Student: How does a small helical binder cover a site where nonpolar side chains lie among polar and charged ones? The target is the ribonuclease P protein component from Pseudomonadota.

The target sequence: MQRLKTHSQFQAVLAGQRIASTAHFVLHLRGLTDIGLRPASQHAQAPGLDAAPSASPRESVMGAMVPKRWAKRAVTRNMIKRQIYSVGAMAASALPCAAYVVRLRSGFDRAHFVSATSVVLKRQVRQELVALFAHAQSHQTDRTPAVASRA

The starting binder: LRRELRRLLRAQRPILTPEERREARRVAALARRASPDRVEFVLAILRVYARRGRGRSPEVARRLFAHGMRGALRVLRAQ

Folding the sequences together gives this model.
């Protein structure tokens, strides 16, 4: 999994499609050509999506946006970014080849997480990101009811 | 996690075709060797599709779960 590198790449993906959300995260998607990157294969193929998510340059690219407003401590922001990239890299093989940004969109409830260890927060973050990407995978199914002909 | 995955796969078995039952066994076999993180994600994927199939006809539920299993296999094979 390659990572987004420039501010303009982040902004382009954030302007793209929102394909899943949870209480604290949103997943944005944009085509690689729309952010100035070349898809790995010469054509994504095939009318089917069967092989289209497979490769890259051959790979998707991913960014993590974790604003200080929502996570004031650097250790917390770094933990969240690491979870985003860890779960995202695992999920990428089940998603289309594209540019993604996971964005933290709200702060975690201080009353619950101040009284708990950072382990509890890490577990909650990971569980939410796993759900985020699982829902993103199912979003593809909703867009293509004739999946049996393409899958 | 692995027990929950096997239980979910078994619960869906009656609506699956013979080929899809074979895929379900392949998912279970690959998950035994997969990291806990991958098993957790595969289970999350398949739970989403199982939930979407509830209350639907058996054929719709089958199509949804089969699509989920193909995604699960991609995750498990990517190591």

Tutor: Every structure and outcome here is computed, and none is measured. The binder has 79 residues, so any higher number belongs to the target. From binder helix 3, Phe41, Ile45 and Val48 cover a largely nonpolar patch around the target's Met90, Ala91 and Ala134. Asp37 and Glu40 pair with Arg126, while Tyr49 and Arg52 reach the polar stretch from Gln137 to Asp142. Helix 4 adds His67 against Thr141 and Arg74 against Ser93.

Student: Would R52H+A78S disrupt binding?

Tutor: Yes, predicted binding weakens. Arg52 forms a salt bridge with the target's Asp142 and a hydrogen bond to the Ser138 backbone, whereas the shorter, mostly neutral histidine only grazes Ser138. Loop position 78 hardly reaches Ser93 either way. Losing the arginine seems the likelier cause, though this pair cannot prove it. The start remains the working design.

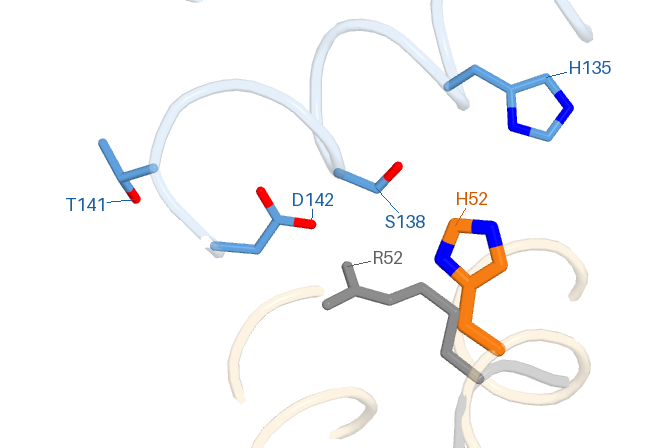
R52H is shown with the old side chain in gray, the new one in orange, and target His135, Ser138, Thr141 and Asp142 in blue. Throughout, dashed lines are the polar contacts of just the one model drawn; the text counts only contacts that most of the models share.

Student: Does G71R bring about stronger binding than the working design?

Tutor: No, modelled binding is weaker, and the candidate is dropped. Gly71, in helix 4, lies at the edge of contact with target Ala94 and Gln137. Arginine rests against Ala94, and Ile45 gains contact with Gln137. These added contacts do not explain the decline.

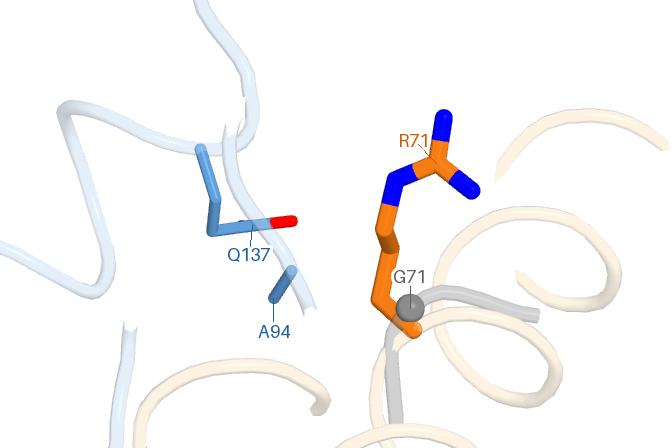
G71R is shown with target Ala94 and Gln137.

Student: Is R52G favourable or unfavourable for binding?

Tutor: Unfavourable, by prediction, so Arg52 stays. Glycine gives up the links to target Ser138 and Asp142. The binder also shifts, with Tyr49 leaving Thr141 and Arg74 losing its backbone hydrogen bond to Ser93. The long, charged side chain appears to help anchor this arrangement, and glycine may also loosen the helix.

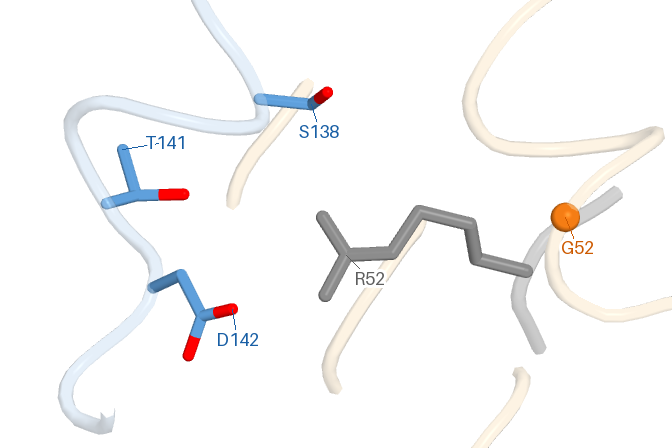
R52G is shown with target Ser138, Thr141 and Asp142.

Student: What would you expect from F41L?

Tutor: Expect stronger binding, probably. Phenylalanine touches target Met90, Ala91, Phe133 and Ala134. Leucine keeps just Met90 and Ala91, while the binder's Asp37 now also settles against Met90. A smaller nonpolar side chain may let this part of helix 3 seat more comfortably. F41L enters the working design.

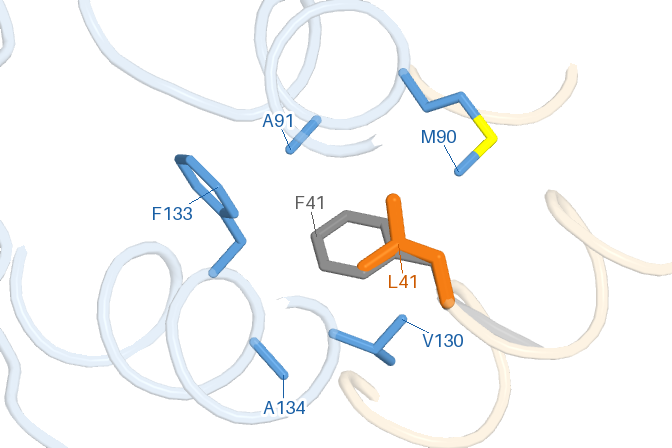
F41L is shown with target Met90, Ala91, Val130, Phe133 and Ala134.

Student: True or false: with L41N+R74N, the binder no longer binds as well as the working design.

Tutor: True, it is predicted to bind far less well, and neither mutation is kept. Leu41 covers target Met90 and Ala91, and Arg74 lies against Ser93 and Ala94, but the candidate cannot be placed reliably, so its contacts are unknown. A polar amide on a nonpolar patch is a plausible cost, although either mutation could contribute.

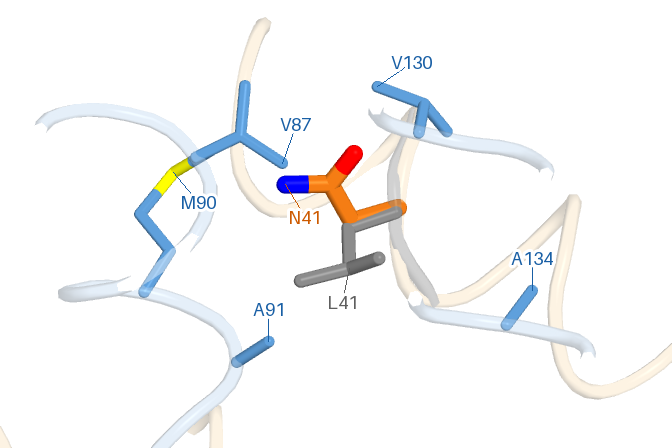
L41N is laid onto the earlier design's pose, with target Val87, Met90, Ala91, Val130 and Ala134.

Student: Would G71S disrupt binding?

Tutor: No, computed binding looks undisturbed. Serine hydrogen-bonds to target Gln137, which glycine only brushes. Meanwhile Tyr49 loses its bond to the Gln137 backbone, Val48 leaves His135, and Arg74 leaves Ala94. The gains and losses may cancel, and Gly71 stays.

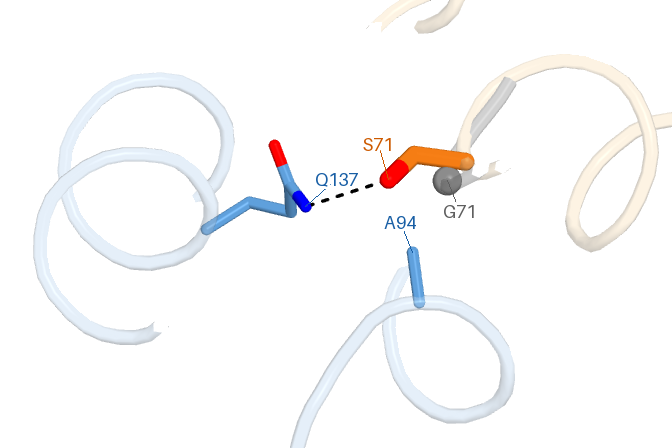
G71S is shown with target Ala94 and Gln137.

Student: Does L41P+R74E give stronger binding?

Tutor: No, predicted binding weakens sharply, and the pair is discarded. No dependable complex emerges to show what becomes of Leu41's contacts with target Met90 and Ala91, or Arg74's with Ser93 and Ala94. Proline lacks the backbone hydrogen that a helix needs and may distort helix 3, but its effect cannot be separated here from the charge reversal.

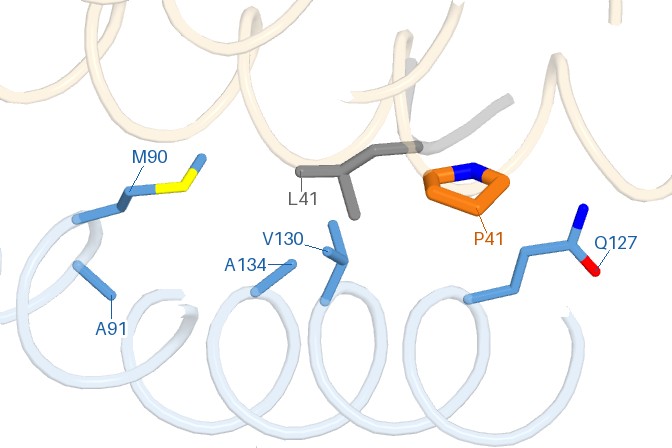
L41P is shown with target Met90, Ala91, Gln127, Val130 and Ala134.

Student: Tell me whether A44Y+R56L is favourable or unfavourable.

Tutor: Strongly unfavourable in the prediction, so the working design stands. Ala44, in helix 3, lightly meets target Val130 and Ala134, while Arg56 sits in a loop without a lasting partner. The candidate's position on the target is uncertain. A rigid ring may not fit at 44, or the loop mutation may disturb the binder itself.

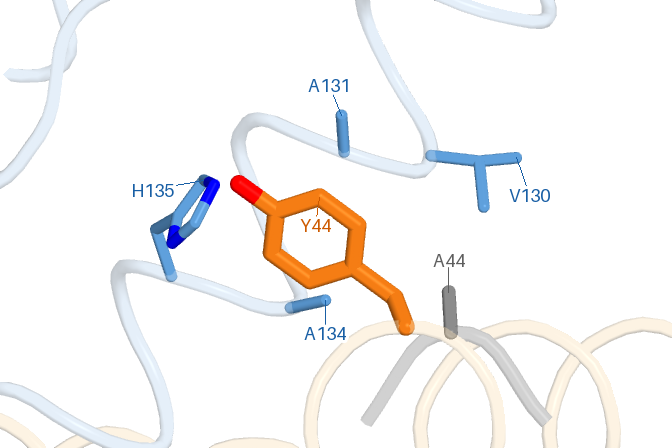
A44Y is laid onto the earlier design's pose, with target Val130, Ala131, Ala134 and His135.

Student: What should I expect if Y49N+R51E is applied?

Tutor: Expect much stronger binding. Tyr49 hydrogen-bonds to target Gln137 and leans on Gln137, Ser138 and Thr141. The compact asparagine, whose amide can donate and accept hydrogen bonds, bonds to both Gln137 and Ser138. Ile45 now meets Gln137, Arg52 meets His139, and the His67 backbone bonds to Gln137, suggesting a closer fit along this helix. Position 51 has no stable target contact before or after, but its charge reversal could still matter, so the credit belongs to the pair. Both join the working design.

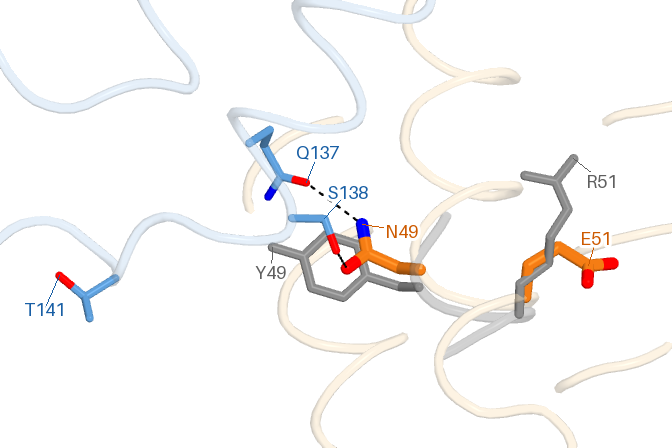
Y49N+R51E is shown with target Gln137, Ser138 and Thr141.

Student: True or false: E40T+R52M leaves the binder binding less well.

Tutor: False, it is modelled to bind about as well. Glu40 now rests on target Val130, which threonine scarcely reaches. Methionine gives up Arg52's hydrogen bonds to Ser138 and its contact with His139, and Asn49 also loses its bond to Ser138. Those links seem dispensable here, but with no gain the pair is not adopted.

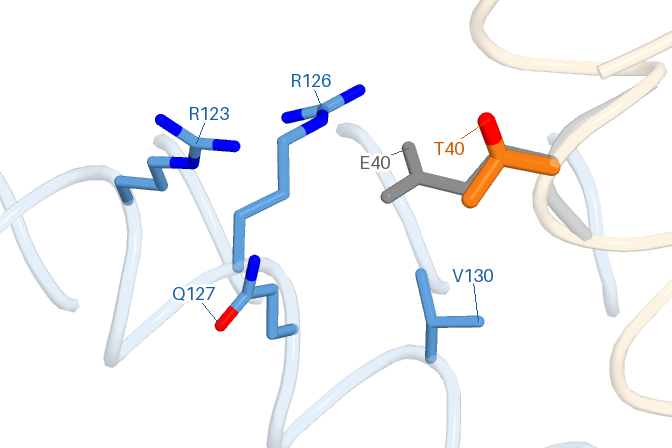
E40T is shown with target Arg123, Arg126, Gln127 and Val130.

Student: Would R52T alone disrupt binding?

Tutor: No, predicted binding holds, although threonine only skims target Ser138 and loses His139. Earlier, replacing Arg52 removed a salt bridge to Asp142. In this working design it no longer makes that bridge, which may be why it matters less. Arg52 is nevertheless retained.

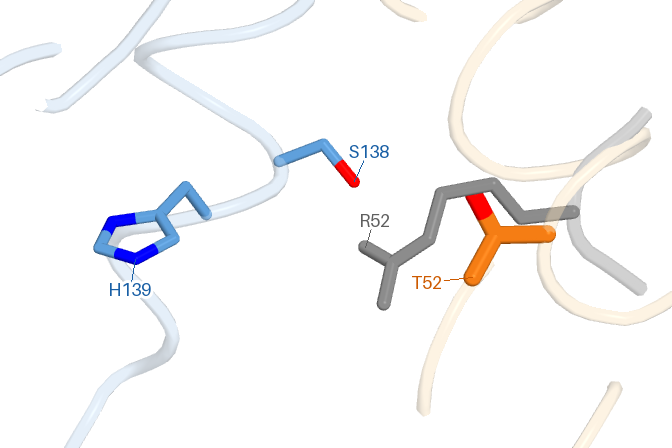
R52T is shown with target Ser138 and His139.

Student: Does V48A+H67N strengthen binding?

Tutor: No, computed binding roughly matches the working design, which is kept. Alanine retains Val48's contact with target Ala134 but loses His135. Asn67 preserves His67's backbone-mediated bonds with Gln137, loses the one to Gln140, and rests on Thr141 instead of Gln137 and Ser138. Asn49 and Arg52 each lose a bond to Ser138, though Arg52 now lies against it. This polar network seems able to rearrange at little cost.

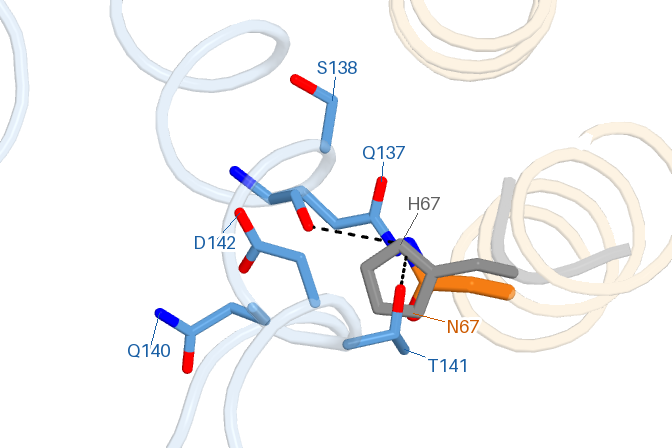
H67N is shown with target Gln137, Ser138, Gln140, Thr141 and Asp142.

Student: Is R70Q favourable or unfavourable?

Tutor: Neither, it looks neutral in the prediction. Arg70, in helix 4, forms a salt bridge with target Asp142. Glutamine finds no regular partner, and His67 loses its bond to the Gln140 backbone. A charge pair with a loop may be worth little when water competes for both groups. Arg70 stays.

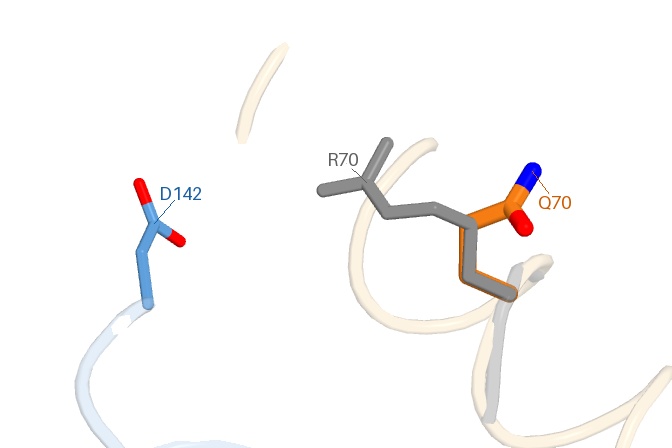
R70Q is shown with target Asp142.

Student: What would you expect with E40Q?

Tutor: Expect roughly unchanged binding. Glutamine has nearly glutamate's shape and lies against target Val130 as before, so the negative charge appears unnecessary in this design. The mutation is not carried forward.

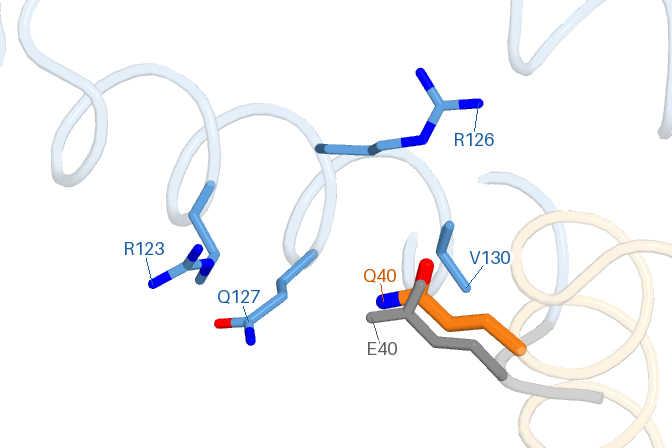
E40Q is shown with target Arg123, Arg126, Gln127 and Val130.

Student: True or false: with R74D, binding falls below that of the working design.

Tutor: False, predicted binding is about equal. Aspartate keeps the contacts with target Ser93 and Ala94, and the hydrogen bond to Ser93 comes from the binder's backbone, so it needs no arginine. That tolerance hints that position 41 drove the losses when 41 and 74 changed together, though those candidates had different residues at 74. Arg74 remains.

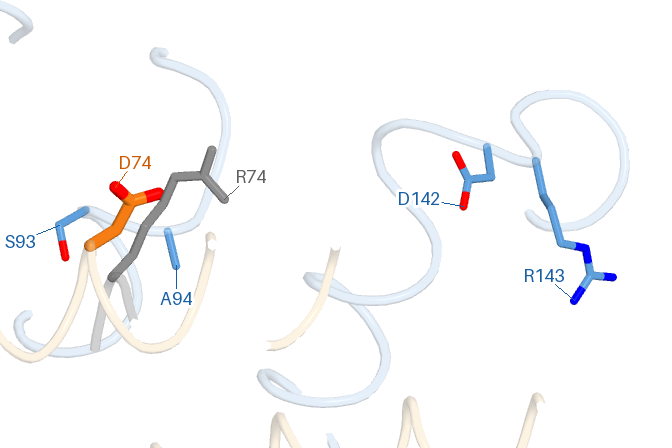
R74D is shown with target Ser93, Ala94, Asp142 and Arg143.

Student: Would A44R disrupt binding?

Tutor: No, modelled binding looks undisturbed. Where alanine makes only glancing contact, arginine stretches over target Val130, Ala131 and Ala134, while Asn49 loses its bond to Ser138. Size alone therefore seems not to explain A44Y+R56L, and a flexible chain may fit where a ring cannot. Ala44 stays.

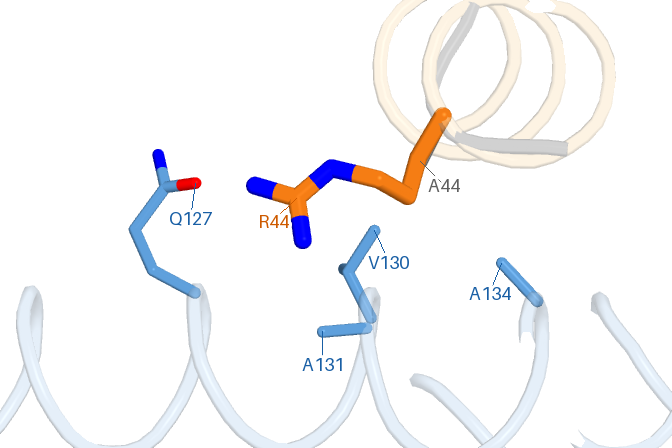
A44R is shown with target Gln127, Val130, Ala131 and Ala134.

Student: Does E40K+L41F bring about stronger binding?

Tutor: No, predicted binding is level, and the pair is left out. Lysine hardly meets target Val130, on which Glu40 rests. Phenylalanine adds Val130, Phe133 and Ala134 to leucine's contacts, while Asp37 leaves Met90. Leucine's earlier advantage may depend on its surroundings, or Lys40 may offset its loss.

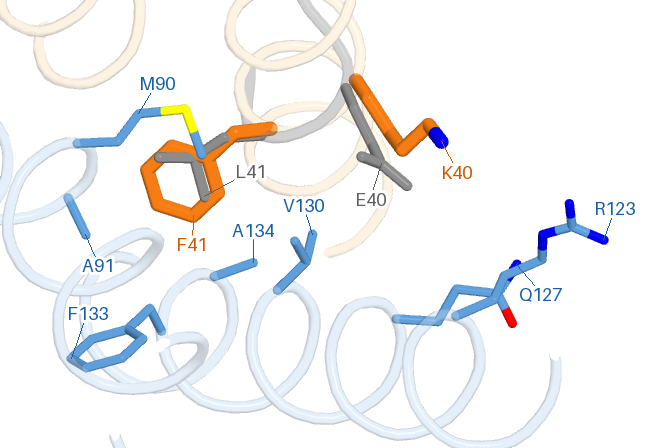
E40K+L41F is shown with target Met90, Ala91, Arg123, Gln127, Val130, Phe133 and Ala134.

Student: Which design comes out best overall?

Tutor: The one carrying F41L+Y49N+R51E, which is predicted to bind far better than the start, with a confidently modelled interface.

Its sequence: LRRELRRLLRAQRPILTPEERREARRVAALARRASPDRVELVLAILRVNAERGRGRSPEVARRLFAHGMRGALRVLRAQ

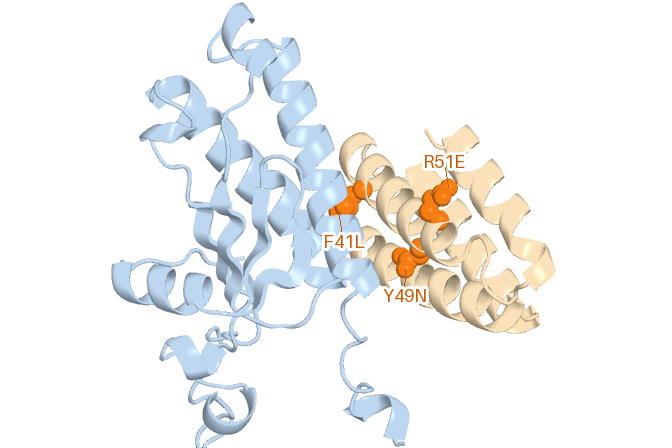
The whole final complex is shown with the target in pale blue, the binder in pale orange, and the side chains that differ from the start as orange spheres.

Student: So what does this target want from a binder?

Tutor: The predictions favor a helix with a nonpolar middle and polar flanks. Leu41 covers target Met90 and Ala91, Ile45 and Val48 cover Ala134, and Asp37 pairs with Arg126. Phenylalanine at 41 and alanine at 48 can also serve in some combinations. At the target's Gln137 and Ser138, the predictions favor the small amide of Asn49, introduced together with Glu51. Helix 4 adds backbone hydrogen bonds from position 67 to Gln137 and from 74 to Ser93.

With that arrangement in place, binder positions 40, 52, 70 and 74 tolerate changes of charge, and extra contacts alone bring no predicted gain. Keep Arg52 while it bridges to target Asp142. Avoid arginine at 71, and probably asparagine or proline at 41 and tyrosine at 44, though the evidence at 41 and 44 comes only from paired mutations.